# Side-chain replacements in a minibinder for an ESAT-6-like protein

The only tryptophan of the target, an ESAT-6-like protein from Novacetimonas, lies in a long, mostly helical site rich in aromatic residues and methionines. The binder is an 89-residue minibinder with three helices. All structures and binding outcomes here are computed, and none has been checked by experiment.

Target: MIDTTALIGVLNDYDAALLRSREAIQAAFEQLEQSWTMFATVYSGQAAEQFADMFNASVLKMRECNEAMDAIQKALQVRIEVLTRLDTAGAGI

Starting binder: DDELIEKAKKIFEKAKKEFLEKFEKIIFPQFKDNKRLRKIAEKWKKRMSKLYGKGEDDFLDAIKLMKEAGFSDKEIEELINKFRRIFEQ

Predicted complex (target, then binder):
């Protein structure tokens, strides 16, 4: 990619895709939490506790990944804004 | 560069592999005699596997964009190490 205008377009597409991905991940976690809550009211014991521990650990890791991806998105937005200003001044590439 | 891309792939693929191994060896056998619990657990496995895959794709796209936007290899490697630490907790 060597054109700032093209880079801005790719970033906009990425932002839209990332937003949809974050919403899908959040919805999947809410659905899993709802299923777990219903399950836990009926089932207890060591197997249920091991499943809960694995589920909770996975959710925390994916939530941290989502937070990290949000920070990357914001850093990209800032950098592309700078590149846009430089391209307006004739800097490009 | 290709080295940073491969490093990032290994992080997510390792995390996905470890999740699937724990599921198959520890979780699934405990529910094999209960069809309803097995179906719920299988659905959770599928959804988590999809989330690992989507996360990997998004991260690799971000790395490519960061390179095109002029981020240094050092800045990108720092973010890769941040993700590695998340999964190694």
């Amino acid at each position: 990619m060597i054109d700032t205008t093209a880079l801005i377009g790719v970033l906009n597409d990425y932002d839209a895709a990332l937003l949809r991905s974050r919403e899908a991940i959040q919805a999947a976690f809410e659905q899993l939490e709802q299923s777990w809550t219903m399950f836990a009211t009926v089932y207890s014991g060591q197997a249920a506790e091991q499943f809960a521990d694995m589920f909770n650990a996975s959710v925390l890791k994916m939530r941290e990944c989502n937070e990290a991806m949000d920070a990357i998105q914001k850093a990209l937005q800032v950098r592309i804004e700078v590149l846009t200003r430089l391209d307006t001044a004739g800097a490009g590439i | 560069d290709d080295e940073l891309i491969e490093k990032a792939k290994k992080i997510f693929e390792k995390a996905k592999k470890e999740f699937l191994e724990k599921f198959e060896k520890i979780i699934f056998p405990q529910f094999k005699d209960n069809k309803r619990l097995r179906k719920i657990a299988e659905k959770w496995k599928k959804r988590m596997s999809k989330l690992y895959g989507k996360g990997e794709d998004d991260f690799l796209d971000a790395i490519k964009l960061m390179k095109e936007a002029g981020f240094s290899d050092k800045e990108i490697e720092e973010l890769i190490n941040k993700f590695r630490r998340i999964f190694e907790q």

Binder helix 1 initially lies against target Phe51 and Met54, helix 2 runs along the site, and helix 3 covers target Lys61 to Ile72. Each step alters the incumbent, the best design so far.

Step 1. Should M66Q/E75D be adopted, the target is predicted to be held more weakly. In binder helix 2, Gln66 touches target Leu76 as methionine did, while position 75 in helix 3 has no lasting contact with either side chain. A polar amide may suit the leucine poorly, although neither replacement is tested alone.

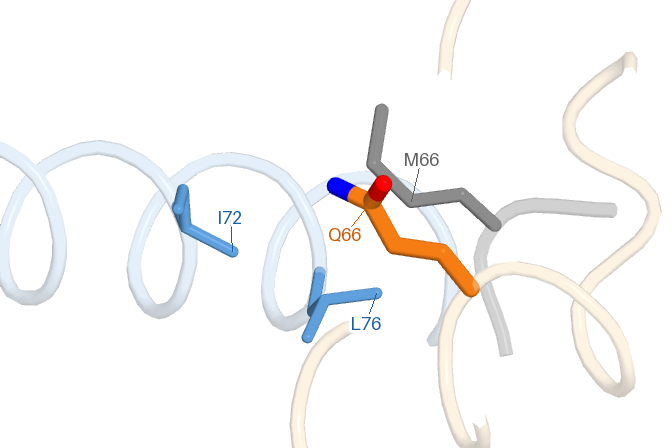
M66Q near target Ile72 and Leu76, with the old side chain gray, the new one orange and target residues blue. The close-ups each come from a single predicted structure, whose polar contacts are dashed; only those that persist from model to model count as bonds in the text.

Step 2. L37F/L51K greatly weakens predicted binding, and the variant cannot be placed reliably on the target. Both positions are in binder helix 2, where Leu37 meets target Phe39 and Tyr43, and Leu51 meets target Ile25 and Phe29. Burying a charged lysine against the latter pair is a plausible cause.

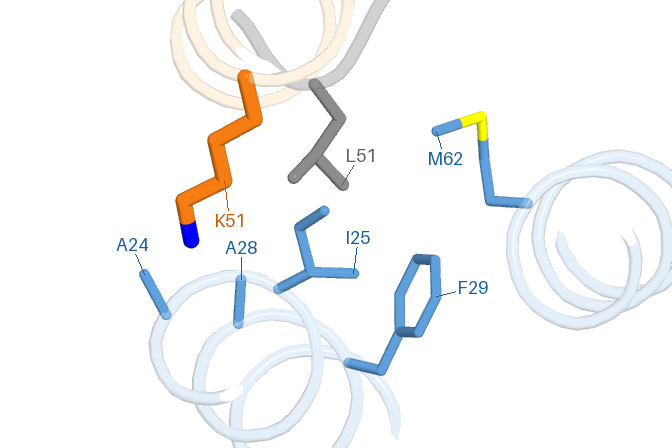
L51K, overlaid on the earlier pose, near target Ile25, Phe29 and Met62.

Step 3. Seemingly, the Q30L/D58Q variant has higher predicted affinity than the incumbent, which it succeeds. In binder helix 1, Leu30 trades a hydrogen bond to target Gln50 for packing against it and still touches Ala47. In helix 2, Asp58 hydrogen-bonded to target Tyr14 and Ser21, whereas Gln58 bonds to the backbone of target Arg22 and reaches Ile25 and Met69. A longer, neutral side chain may suit these nonpolar neighbors, but the credit cannot be divided.

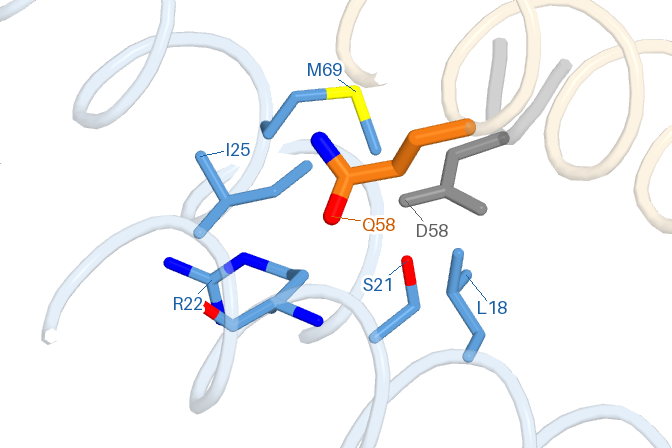
D58Q near target Ser21, Arg22, Ile25 and Met69.

Step 4. The model suggests that K54I leaves affinity lower than before. Lys54 in binder helix 2 rests on target Ile25, and isoleucine keeps that contact while adding Ala24. The contacts do not explain the decline, and the lysine stays.

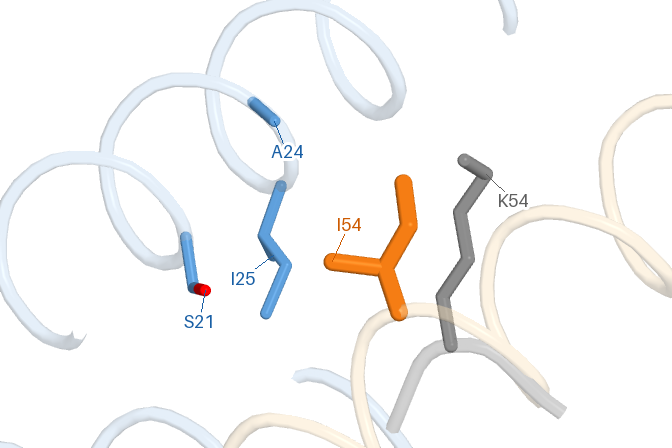
K54I near target Ala24 and Ile25.

Step 5. With W44V, the binder is expected to bind more tightly, and the replacement is retained. Trp44 in binder helix 2 lay against target Leu32, Phe51 and Phe55. Valine gives up Leu32, keeps both phenylalanines, and gains target Ser35 and Trp36, the lone tryptophan. Binder Phe12, Phe19 and Ile40 also find new partners, suggesting that the smaller side chain lets the helices settle into a better fit.

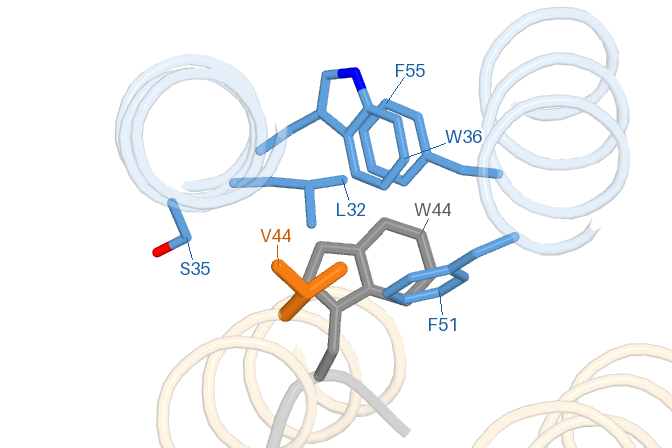
W44V among target Leu32, Ser35, Trp36, Phe51 and Phe55.

Step 6. Should A41I/L65T be adopted, the modelled hold on the target tightens, so the pair joins the incumbent. Both lie in binder helix 2. Ile41 meets target Phe39 and Phe51 as alanine did, perhaps filling the space beside the rings more completely. Thr65 keeps leucine's contacts with target Tyr14, Leu18 and Leu76 but loses Leu11. Either replacement could account for the gain.

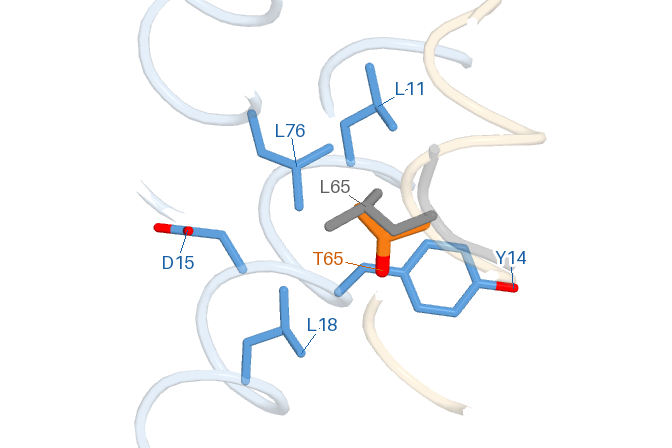
L65T near target Leu11, Tyr14, Leu18 and Leu76.

Step 7. E6K/R47I weakens predicted binding. Position 6 in binder helix 1 has no stable target contact before or after. Arg47 in helix 2 packs against target Gln31 and Leu32 and hydrogen-bonds to the Gln31 backbone and to Ser35. Isoleucine keeps the packing and adds target Ala28, but forms neither bond.

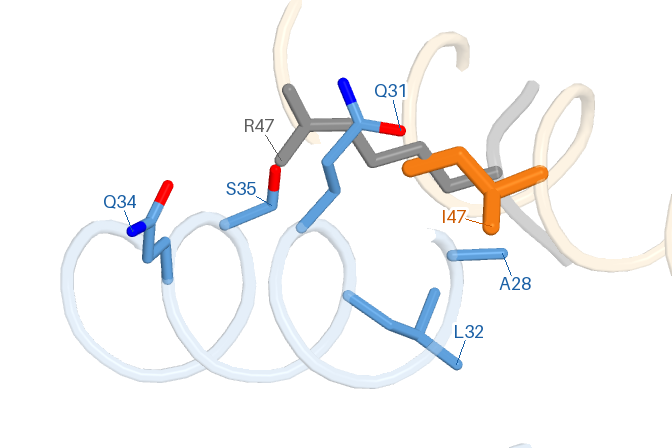
R47I near target Ala28, Gln31, Leu32 and Ser35.

Step 8. On its own, R47I also seems to give lower computed affinity than the incumbent, so the decline does not require E6K. Both hydrogen bonds again disappear, and binder Lys43 also loses target Ser35. The short, branched side chain apparently leaves this polar spot poorly covered.

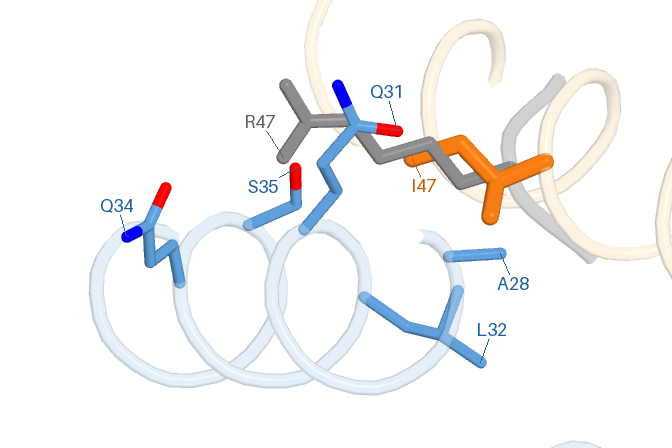
R47I alone near target Gln31, Leu32 and Ser35.

Step 9. The model suggests that F23L/R47I leaves affinity lower than before. Leu23 in binder helix 1 preserves phenylalanine's contacts with target Phe51 and Met54, while Ile47 again fails to reach target Ser35. F23L does not rescue R47I, and its own effect remains unknown.

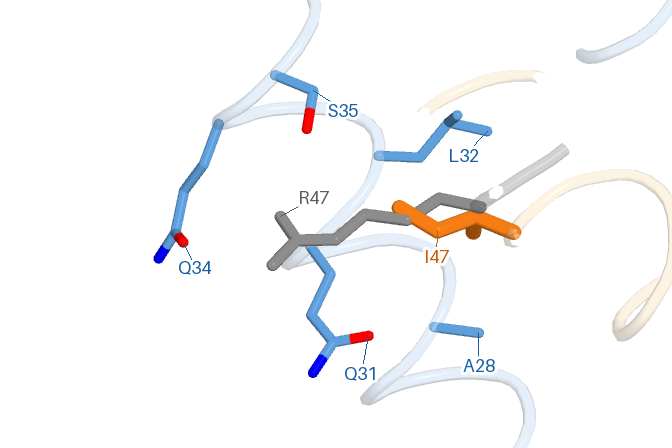
R47I, in the variant with F23L, near target Gln31 and Ser35.

Step 10. With D61Q/I86Y, the binder is expected to bind less tightly. Asp61 in binder helix 2 only grazes target Leu18 and Ser21, and glutamine makes no lasting contact. Ile86 in helix 3 rests on target Lys61, Glu64 and Cys65, whereas tyrosine merely brushes Glu64. The phenol may fit poorly here, but D61Q could also be responsible.

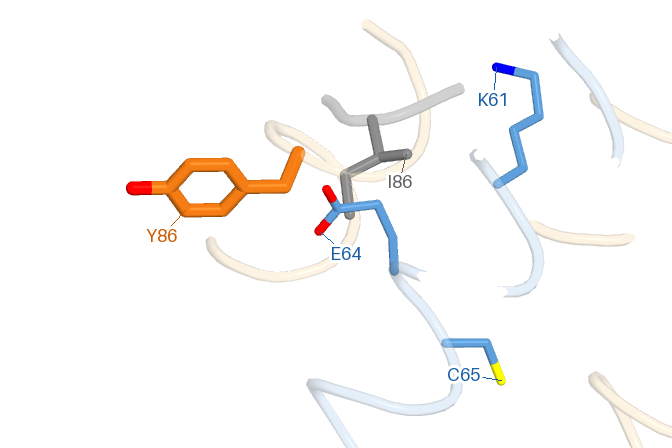
I86Y near target Lys61, Glu64 and Cys65.

Step 11. Should R47N/F71Y be adopted, the target is predicted to be held about equally tightly, so the incumbent stands. Binder Asn47 reproduces arginine's hydrogen bonds to target Gln31 and Ser35, suggesting that a positive charge is dispensable. In the binder loop after helix 2, Tyr71 keeps phenylalanine's contact with target Arg79 but loses Leu76.

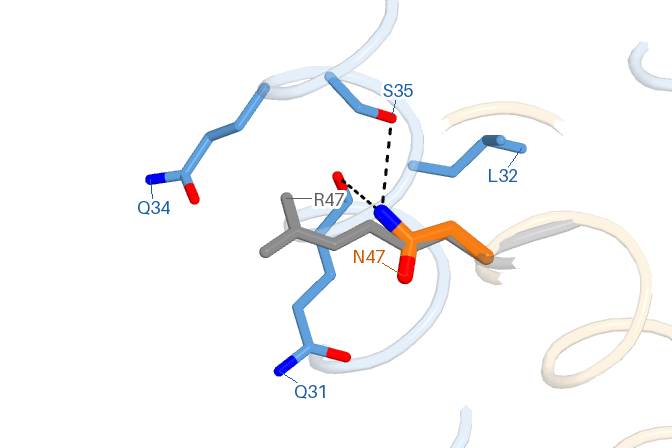
R47N near target Gln31, Leu32 and Ser35.

Step 12. I41V/L51P sharply weakens predicted binding and leaves no trustworthy pose. In the incumbent, binder Ile41 meets target Phe39 and Phe51, and binder Leu51 meets target Phe29 and Met62. Valine only trims a methyl group, whereas proline removes a backbone hydrogen-bond donor within helix 2, making it the likelier cause.

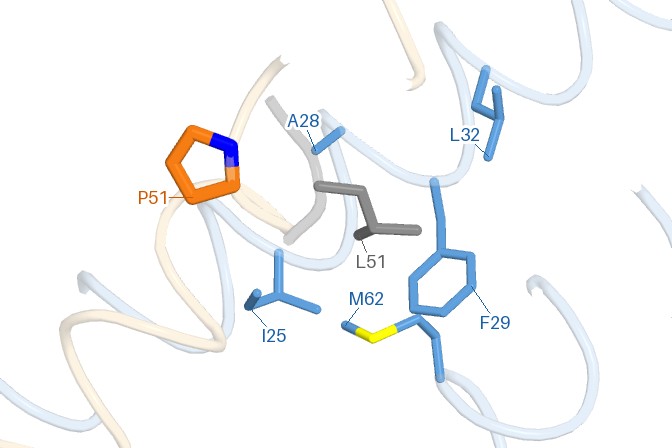
L51P, overlaid on the earlier pose, near target Phe29, Leu32 and Met62.

Step 13. Seemingly, R47F/A62V matches the incumbent in predicted affinity, and it is not kept. Binder Phe47 forms no hydrogen bonds but covers target Gln31, Leu32 and Ser35. Further along helix 2, valine exchanges alanine's contact with target Met69 for Ile72 and Gln73. Reaching Ser35 may matter more than bonding to it, unless A62V masks a loss.

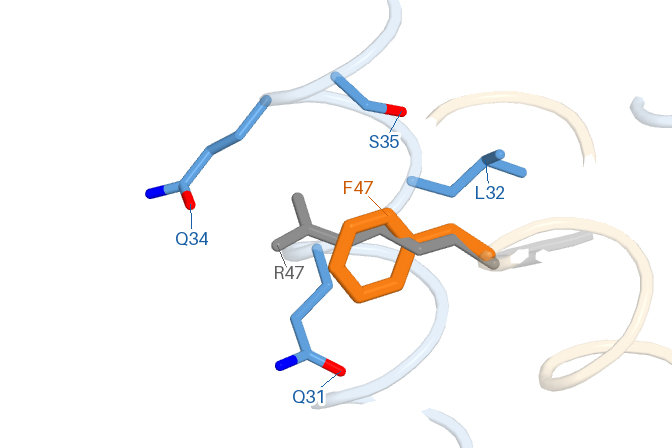
R47F near target Gln31, Leu32 and Ser35.

Step 14. The model suggests that I40K/F87Y leaves affinity roughly where it was, and the incumbent remains. In binder helix 2, Lys40 keeps target Phe39 and swaps Met38 for Val42, presumably packing through its aliphatic stem. In helix 3, Tyr87 loses target Met62 but retains Cys65 and a backbone hydrogen bond with Lys61.

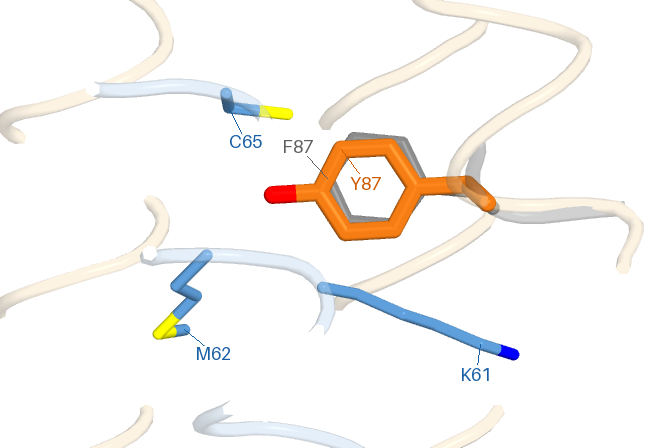
F87Y near target Lys61, Met62 and Cys65.

Step 15. With L37E, the binder is expected to bind about as tightly, so it is not adopted. Binder Leu37 now only skims target Phe39 and Val42, and glutamate lies against target Tyr43. Tolerance of a charge suggests a partly exposed position at the rim.

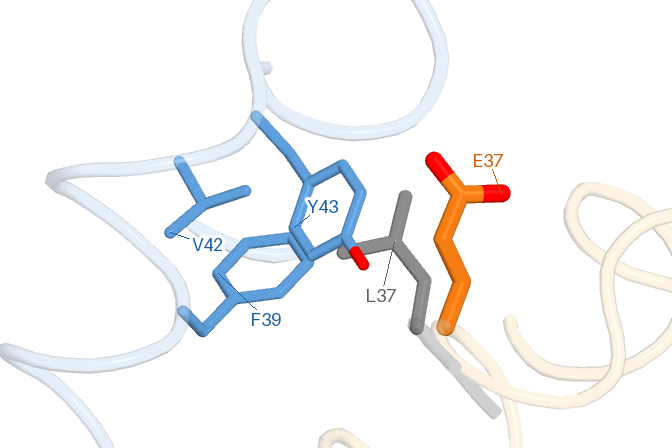
L37E near target Phe39, Val42 and Tyr43.

Step 16. Should M48F be adopted, the modelled hold on the target loosens. Met48 in binder helix 2 touches target Leu32 and Ser58, and phenylalanine adds Phe55 and Val59. However, binder Val44 loses target Trp36, and binder Phe12 loses target Met62. The rigid ring may displace its neighbors where flexible methionine adapts.

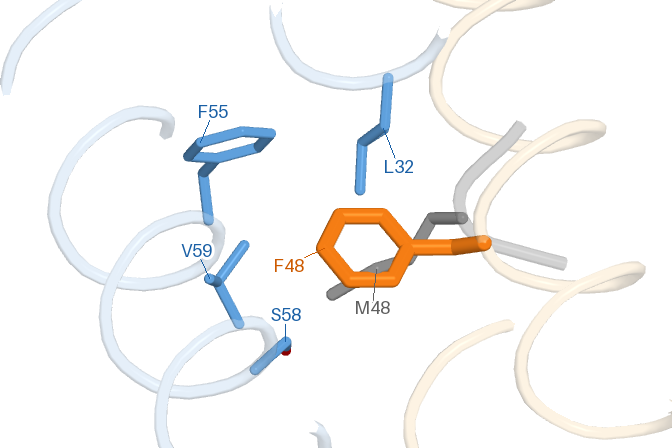
M48F among target Leu32, Phe55, Ser58 and Val59.

Step 17. L37K/F59Q severely weakens predicted binding. Binder Lys37 gains packing and a hydrogen bond to the backbone of target Val42. Phe59 in binder helix 2 lightly touches target Met69 and Ile72, while glutamine grazes only Met69. These small changes hardly explain so large a decline. Since position 37 tolerates glutamate, suspicion falls on F59Q, which may remove support from the binder's own core.

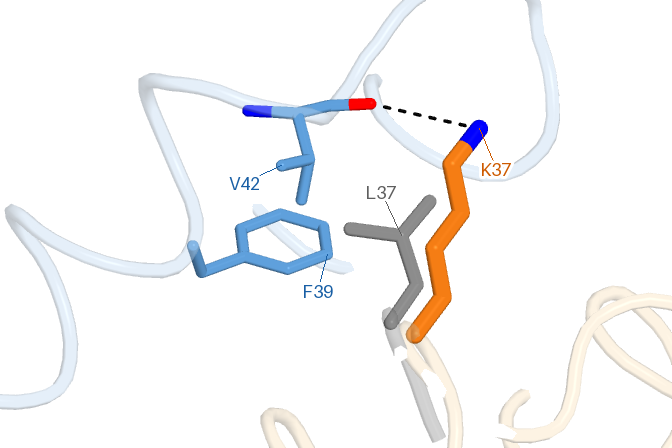
L37K near target Phe39 and Val42.

Step 18. Seemingly, M66L/I86F has higher predicted affinity than the incumbent, and it is adopted. Binder Leu66 keeps target Ile72 but loses Leu76, and binder Phe86 retains only target Glu64. Meanwhile, binder Phe12, Ala15 and Tyr52 gain target Cys65, Lys61 and Ser58, respectively. Similar shifts accompanied the decline in step 10, so they do not explain the gain. Both positions stay nonpolar here, unlike in steps 1 and 10, but neither replacement is isolated.

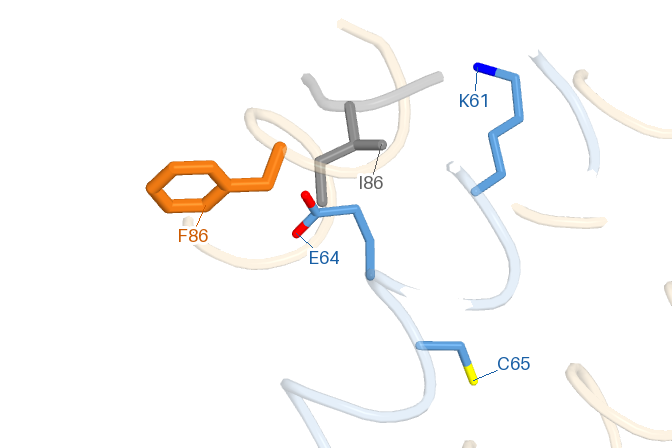
I86F near target Lys61, Glu64 and Cys65.

The best design overall carries Q30L/A41I/W44V/D58Q/L65T/M66L/I86F. It is predicted to bind far better than the starting design, and its interface is modelled with confidence.

Final binder: DDELIEKAKKIFEKAKKEFLEKFEKIIFPLFKDNKRLRKIIEKVKKRMSKLYGKGEDQFLDAIKTLKEAGFSDKEIEELINKFRRFFEQ

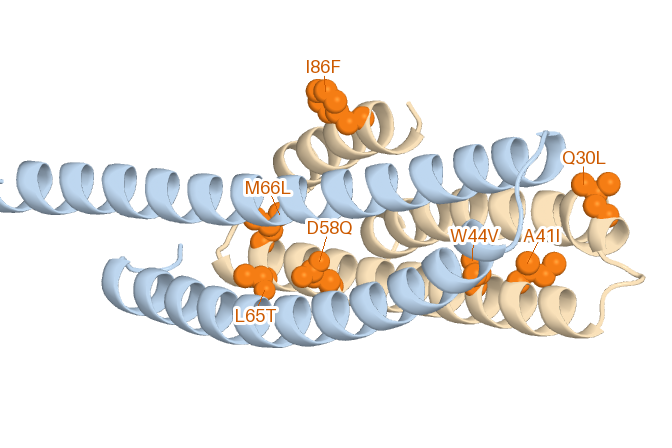
The final complex, with the target pale blue, the binder pale orange and side chains that differ from the start shown as orange spheres.

The predictions favor a mainly nonpolar interface centered on binder helix 2. They prefer valine to tryptophan at binder position 44, beside target Trp36 and Phe51, and methionine to phenylalanine at 48, beside target Leu32 and Phe55. Paired replacements give less certain support to isoleucine at 41, leucine at 30, 51 and 66, threonine at 65, and phenylalanine at 59 and 86. In the final model, binder Phe19, Phe23 and Ile27 cover target Phe51 and Met54, while binder Phe83 and Phe87 cover the stretch from target Lys61 to Ala68.

Polar spots appear to want side chains that reach them, such as binder Gln58 at target Ser21, and arginine at 47, or possibly asparagine or phenylalanine, at target Gln31 and Ser35. Binder positions 37 and 40 seem able to accept charge. The predictions disfavor isoleucine at 47 and 54 and, more tentatively, lysine or proline at 51, glutamine at 59 or 66, and tyrosine at 86. Overall, they favor side chains that fit without crowding their neighbors, even when a bulkier one touches more of the target.